Q: The target is a KTSC domain-containing protein from Paraburkholderia, and the binder is a nanobody.

Target sequence: METNHITLDSVESSQIGAIGHDPLTNTLAMQFKAKKDAPVYHYANVDAAMFEALKTAESVGKHFATHIKAFPQKYPCTRIPAPEVEV

Starting nanobody: QVQLQESGGGSVQAGGSLKLSCAASGRIYSLDSIGWFRQAPGQDREFVATIMPFDFAVYADSVKGRFTISRDNAKNTGYLQMNSLKPEDTAVYYCAADIEEPSRPGVLTWYWGQGTQVTVSS

In silico complex, binder last:
């Protein structure tokens, strides 16, 4: 069910292409940097303070991995299906 | 059903090496990311390493330089090479993975393995 479209903004990172946040659901949206149509990942329980820390981190990729990905019970992940597979 | 199976645990002396494997079995369309976590008695489960899409690997500071995470996508298997082991590395090591199943394309489900004991004696 694709009920939450979260606006993604590009970031300067060698590993992450874009991030976004829905403060109503405390959902982080993240897209890896890829050559083509990377999927979007949603991480739950990411409040606004955590999102701001990620957005302003020296390395967005390292911060994400060590503060969010490292705690999957606290920040469970889902991958959002690509819109209309193969445009 | 999808299952994660760890192997390669055991006992070694300090300074030794072990290589853990985490094999995903069942109906799997893709294995998106693999993580390794560990839990010592009386402590919370802690992050060890993860390898994410596009060769994006990250390590906990306590293991960086000693442990190497890798994966073989053709085999749906992740690995953790553990070198220069210390007694404080003693723990149950768990693998975990985000897995896409063929019955639900585009949907990703988080799975945990059952854990494998690593004991490092001084």
């Amino acid at each position: 069910m694709e009920t939450n479209h979260i606006t993604l903004d590009s970031v300067e990172s060698s590993q992450i292409g874009a991030i976004g946040h829905d403060p109503l659901t405390n959902t982080l949206a993240m897209q890896f940097k890829a050559k083509k149509d990377a999927p979007v990942y949603h991480y739950a329980n990411v409040d606004a303070a955590m999102f701001e820390a990620l957005k302003t981190a020296e390395s967005v990729g390292k911060h994400f991995a060590t503060h969010i990905k490292a705690f999957p019970q606290k920040y469970p992940c889902t991958r959002i299906p690509a819109p209309e597979v193969e445009v | 059903q999808v299952q994660l199976q760890e192997s390669g645990g055991g006992s070694v002396q300090a300074g030794g090496s072990l290589k853990l494997s985490c094999a995903a079995s069942g109906r799997i369309y893709s294995l998106d990311s693999i993580g390794w976590f560990r839990q010592a008695p009386g402590q919370d489960r802690e992050f060890v390493a993860t390898i994410m899409p596009f060769d994006f690997a990250v390590y906990a500071d306590s293991v960086k330089g000693r442990f190497t995470i890798s994966r073989d996508n053709a085999k749906n298997t992740g690995y953790l090479q553990m070198n220069s082991l210390k007694p404080e590395d003693t723990a149950v090591y768990y693998c975990a993975a985000d897995i896409e199943e063929p019955s639900r394309p585009g949907v990703l489900t988080w799975y945990w393995g059952q854990g494998t004991q690593v004991t490092v004696s001084s």

Where do they meet?

A: The site spans helix, strands and loops, including the target's aromatic F32 and Y41 and basic K69 and R79. Numbering is sequential along each chain, not an antibody scheme. However plausible, all structures and outcomes here are computed rather than measured.

Q: Each variant mutates the incumbent, the best nanobody so far. What do S33->T, F54->P and F56->L do?

A: They underperform in silico. Originally, S33 hydrogen-bonds to target K69, and both phenylalanines rest against target F32. The variant has no reliable pose, so losing those rings is only a possible cause.

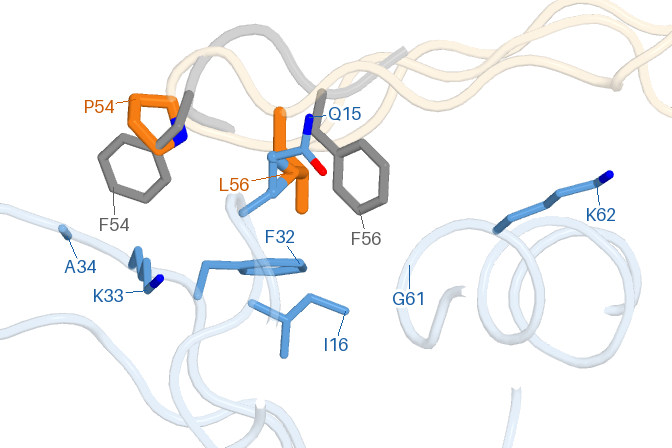
F56->L and F54->P near target Q15, F32 and A34, with old side chains gray, new ones orange and target residues blue. Here and below, any dashes link polar atoms that lie close in one sampled model; the text goes by what most predictions agree on, which may be fewer bonds.

Q: What about F54->M with G106->S?

A: The pair is predicted to be harmless, without displacing the incumbent. Methionine keeps target A34 but loses target F32, while residue 106 gains a backbone hydrogen bond to target R79. These changes may offset each other.

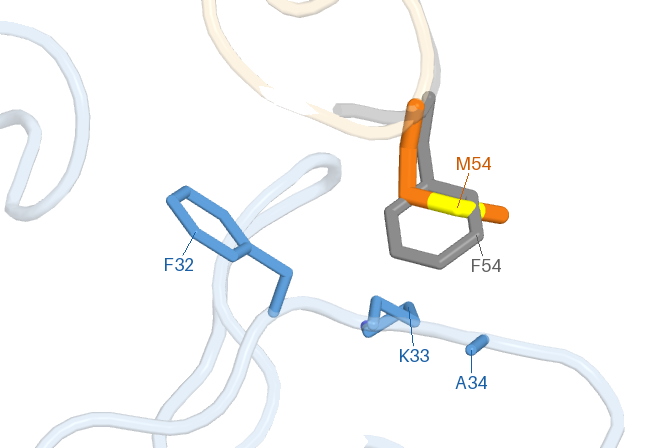
F54->M beside target F32, K33 and A34.

Q: And S33->T, F56->I and D98->Y?

A: This variant is far less likely to bind, by the model, and cannot be placed confidently. S33 and D98 both engage target K69 in the incumbent, and uncharged tyrosine cannot replace aspartate's salt bridge, which may contribute.

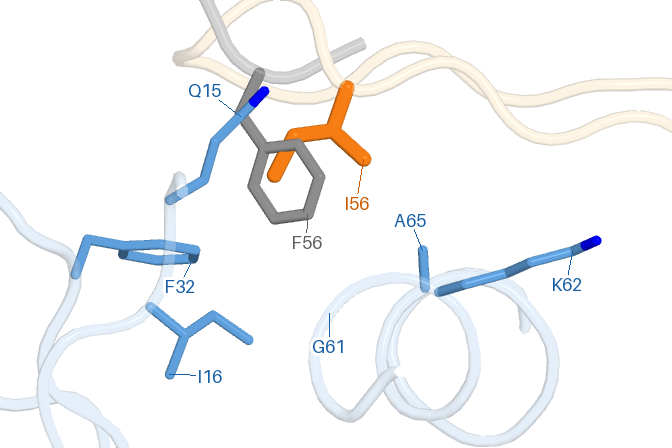
F56->I near target I16, F32 and G61.

Q: How do D32->A, P53->I and L108->V fare?

A: They are predicted to destabilize the complex. D32 and L108 originally meet target Y41 and R79, and P53 touches target F32. Shortening the first two could loosen that patch, though the new geometry is uncertain.

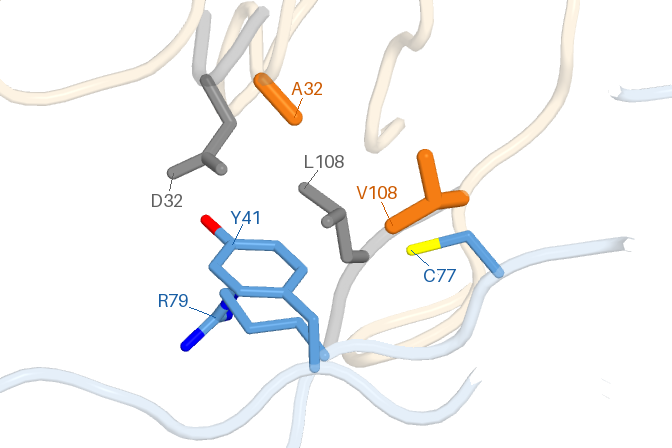
L108->V and D32->A beside target Y41, C77 and R79.

Q: What happens with S30->T and F56->W?

A: Predicted binding is about unchanged, so the incumbent stays. Residue 30 still only grazes target R79. Tryptophan retains target Q15, I16, F32 and G61, and reaches target F64 as binder M52 loses it, suggesting a redistribution of packing.

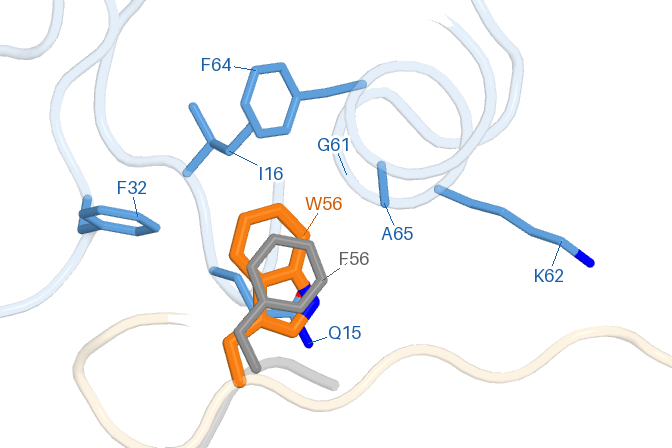
F56->W among target Q15, I16, F32 and F64.

Q: And T50->S, F54->M and D98->L?

A: They underperform badly in silico, with no dependable pose. T50 originally just brushes target K69, and F54->M was tolerated earlier, so suspicion falls on removing D98's charge beside that lysine.

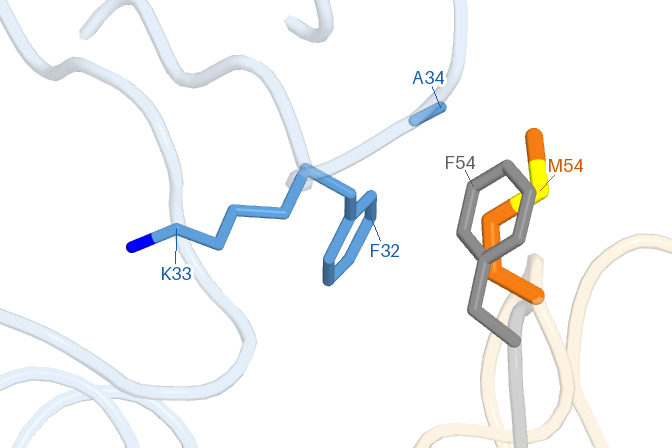
F54->M near target F32 and A34.

Q: What about D98->E with V107->I?

A: The variant ties in silico and is not kept. Glutamate preserves the salt bridge to target K69, suggesting either acid can serve. Residue 107 has no lasting target contact before or after.

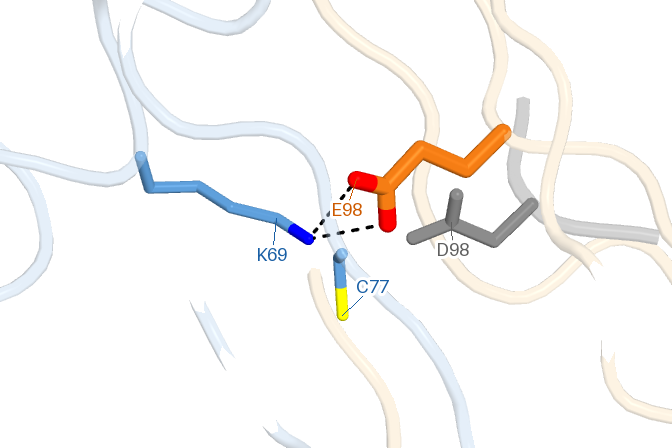
D98->E beside target K69 and C77.

Q: How about S33->R and L108->V?

A: They are predicted to be very harmful. No trustworthy pose emerges, but arginine would put bulk and positive charge where serine hydrogen-bonds to target K69. Valine may also lose leucine's reach to target Y41 and R79.

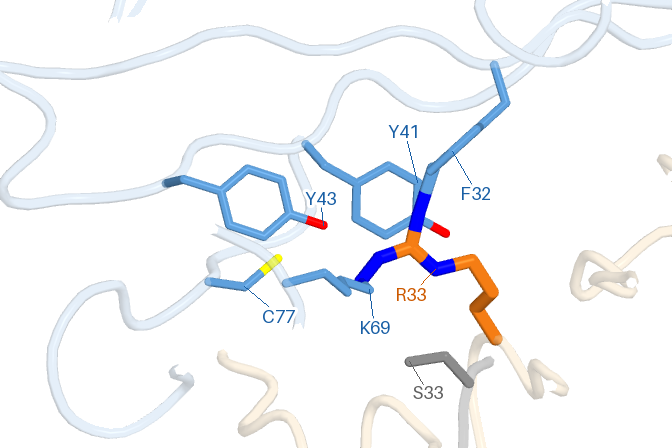
S33->R near target Y41, Y43 and K69.

Q: What do P53->M and F56->L do?

A: Binding becomes less likely, by the model. Residue 53 leaves target F32 and merely skims target Y41. Leucine keeps target F32 but loses Q15, I16 and G61, apparently covering less surface than the ring.

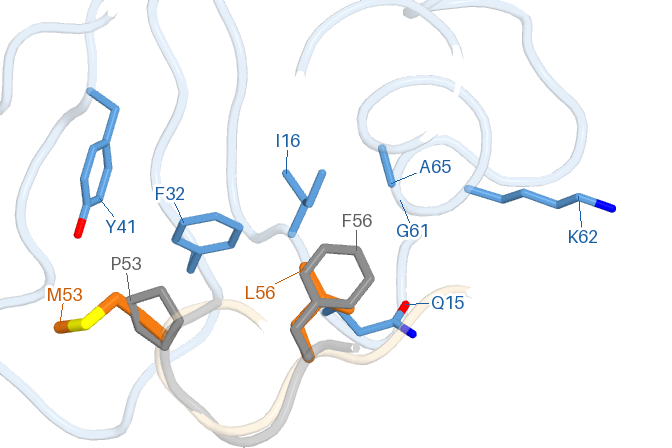
F56->L and P53->M near target Q15, F32 and Y41.

Q: And D32->T, F56->Y and G106->L?

A: Together they underperform in silico. Threonine loses the hydrogen bond to target Y41 and the salt bridge to R79, while tyrosine keeps phenylalanine's partners. Binder L106 and L108 gain backbone bonds to the target strand, but binder F47 and M52 lose helix contacts. No single cause stands out.

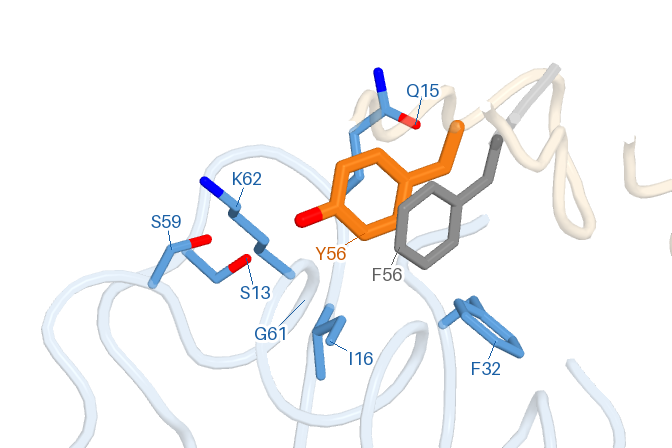
F56->Y among target Q15, I16, F32 and G61.

Q: What comes of F56->V, V58->Y and L108->I?

A: The combination is predicted to be harmful. Y58 spreads further along the target helix, and I108 trades target Y41 for C77 and T78. Small V56 retains only target Q15, a loss that may outweigh those gains.

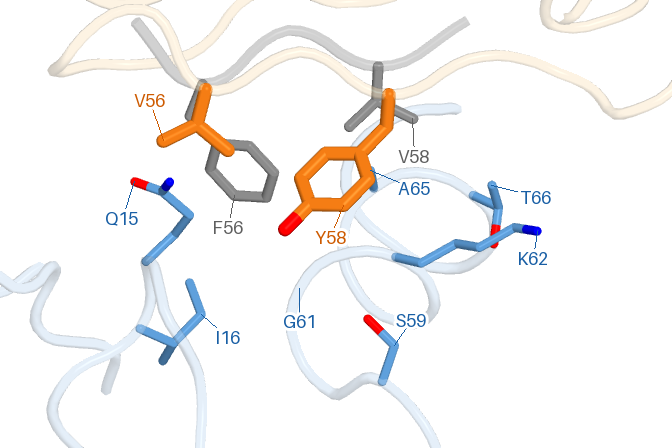
V58->Y and F56->V near target Q15, K62 and A65.

Q: And S33->G, F54->Q and L108->G?

A: They are predicted to destabilize the complex severely, leaving its arrangement unresolved. The glycines remove side chains that met target K69, Y41 and R79, and polar glutamine replaces a ring against target F32, plausibly weakening several patches at once.

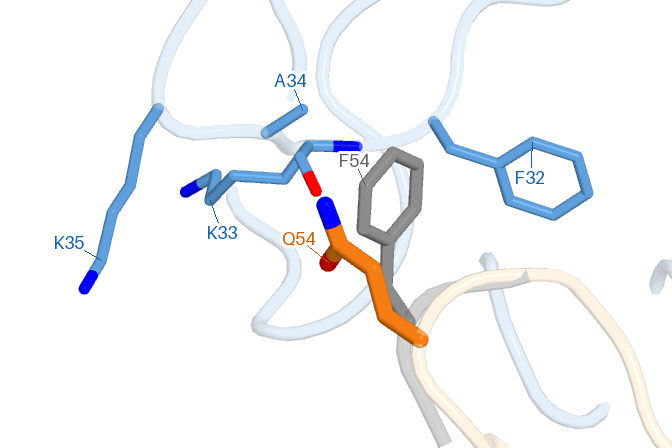
F54->Q near target F32 and A34, with the variant laid onto the incumbent's pose.

Q: What about F56->S, D98->E and W110->M?

A: This variant is less likely to bind, by the model, and its pose is unclear. Since D98->E was tolerated before, likelier causes are losing F56's broad packing or altering W110's contact with target P72.

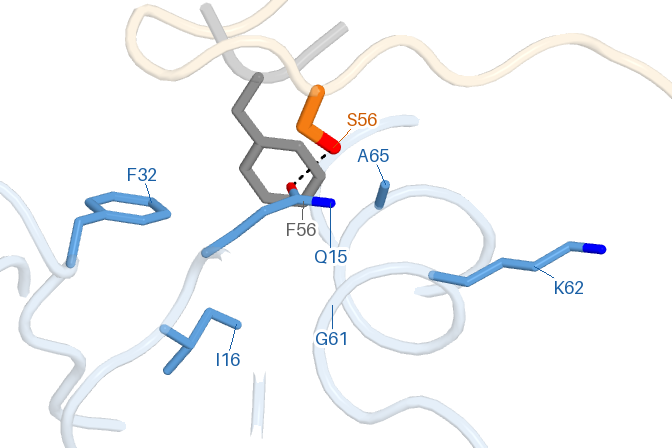
F56->S near target Q15, I16 and F32.

Q: How do T50->D, F54->Y and A57->I fare?

A: They outperform the starting design in silico, making this the incumbent. Where threonine hardly reached target K69, aspartate lies against it and forms a salt bridge. Y54 keeps target F32 and A34, I57 makes no steady contact, and binder M52 loses target F64. The added charge pairing is a plausible explanation, though not isolated.

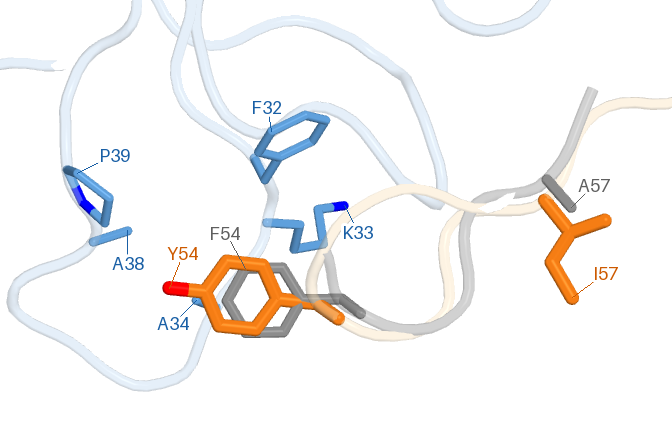
F54->Y and A57->I with target F32, A34 and A38.

Q: What about D32->F, E100->H and P105->R?

A: They are predicted to be helpful, and all carry forward. Binder F32 nestles against target F32, Y41 and K69. H100 contacts target R79 and P83, and R105 brushes the target's tail. Both replaced acids lose their salt bridges to R79, and binder D98 loses its bridge to K69, so added packing seemingly more than compensates.

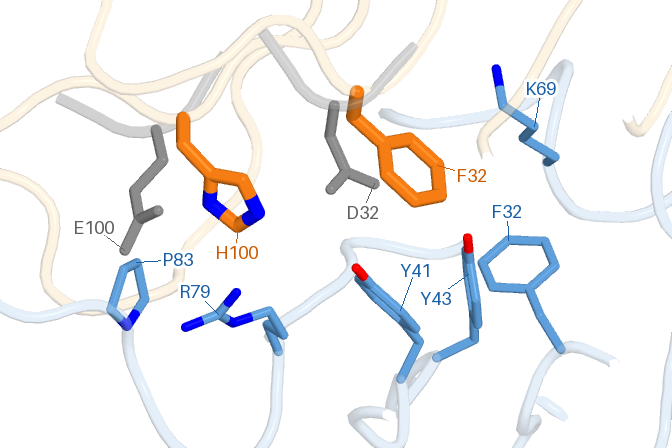
D32->F and E100->H among target F32, Y41, R79 and P83.

Q: And the binder mutations F32->S, S33->W and W110->F?

A: Binding is much less likely, by the model, with no settled pose. Serine removes the new aromatic packing, tryptophan may crowd target K69, and the ring beside target P72 shrinks. Their effects cannot be separated.

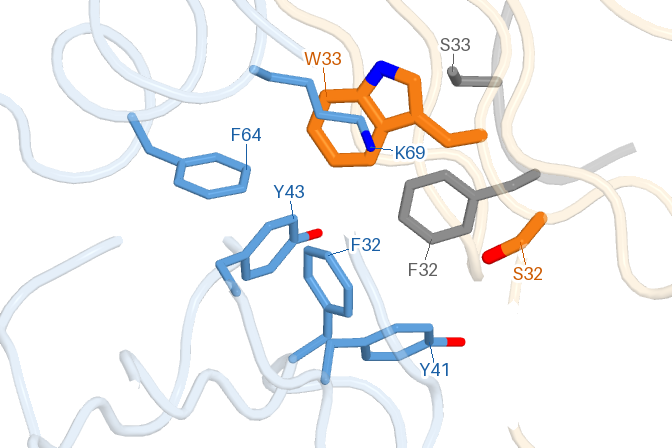
F32->S and S33->W near target F32, Y41 and K69.

Q: What do F56->M and P102->R do?

A: They underperform the incumbent in silico. Methionine keeps most of F56's partners but misses target F64, which the ring now reaches. Residue 102 only grazes the target's tail either way, so the flexible replacement at 56 is the likelier cost.

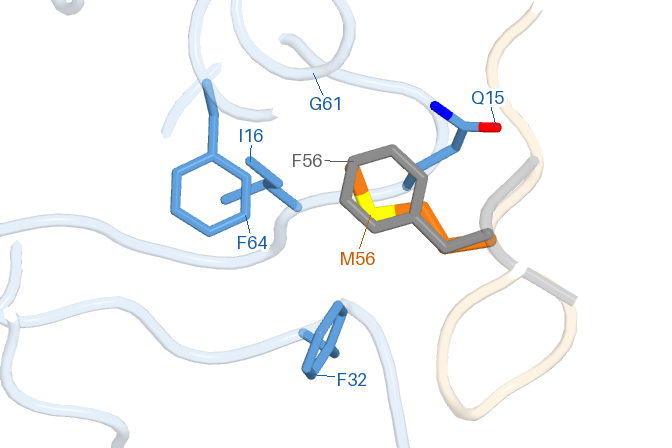
F56->M among target I16, F32 and F64.

Q: How about S103->G with W110->P?

A: The pair is predicted to stabilize the complex and joins the incumbent. Proline still touches target P72, and residue 103 still lacks a steady contact. Around target K69, binder D50 regains its packing and D98 its salt bridge, perhaps because the CDR3 loop settles differently.

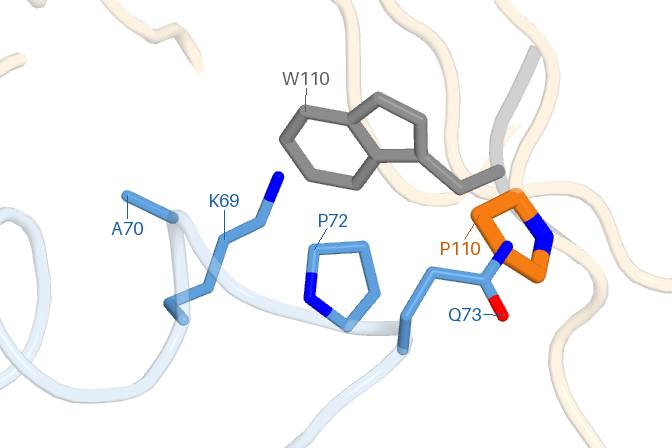
W110->P near target K69, P72 and Q73.

Q: And F32->Y, S33->M and L108->F in the binder?

A: They are predicted to be strongly harmful. Y32 adds a hydrogen bond to target Y43, and F108 packs more widely. However, residue 33 loses its hydrogen bond to target K69, binder D50 loses its salt bridge there, and binder H100 leaves target R79. The extra bulk may disrupt the lysine's polar surroundings.

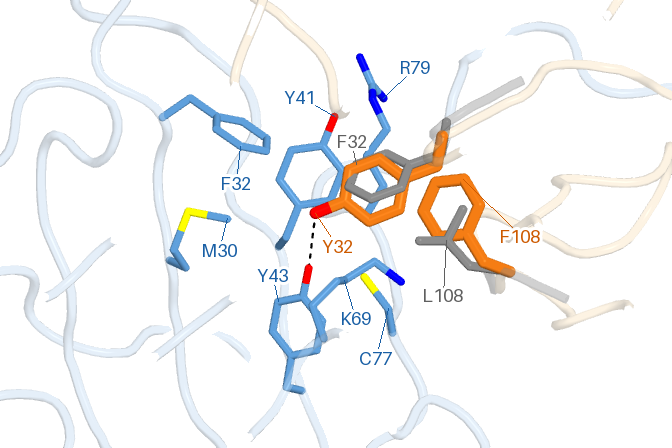
F32->Y and L108->F among target Y41, Y43, K69 and C77.

Q: Which design is best overall?

A: The one carrying D32->F, T50->D, F54->Y, A57->I, E100->H, S103->G, P105->R and W110->P. It far outperforms the start in silico, with a confidently modelled interface.

Final nanobody: QVQLQESGGGSVQAGGSLKLSCAASGRIYSLFSIGWFRQAPGQDREFVADIMPYDFIVYADSVKGRFTISRDNAKNTGYLQMNSLKPEDTAVYYCAADIHEPGRRGVLTPYWGQGTQVTVSS

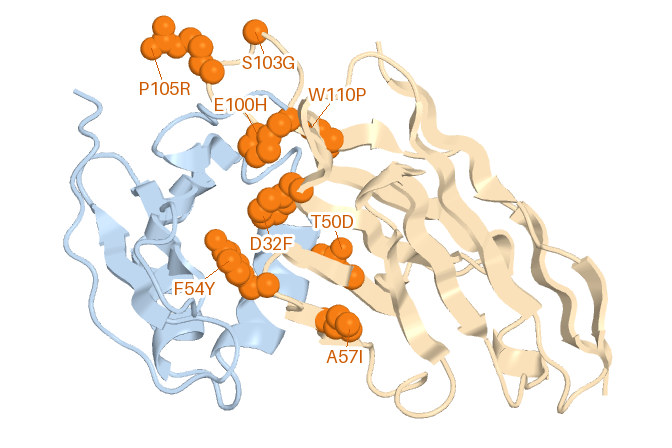
The final complex, with the target pale blue, the binder pale orange and side chains differing from the start as orange spheres.

Q: What does this target want from a binder?

A: The predictions favor surrounding target K69 with a small hydrogen-bonding serine at binder position 33 and acids at 50 and 98. Around target F32, they favor aromatics at binder positions 32, 54 and 56, supported by M52 and P53. In CDR3, G106 and L108 pair through their backbones with target R79 and C77, while H100 and P110 supply packing.

They disfavor replacing S33, removing the charge at 98, or putting a nonaromatic residue at 56. Because the mutations come in groups, these preferences are inferences, but extra packing appears a poor trade when target K69 loses both S33 and D50 as polar partners.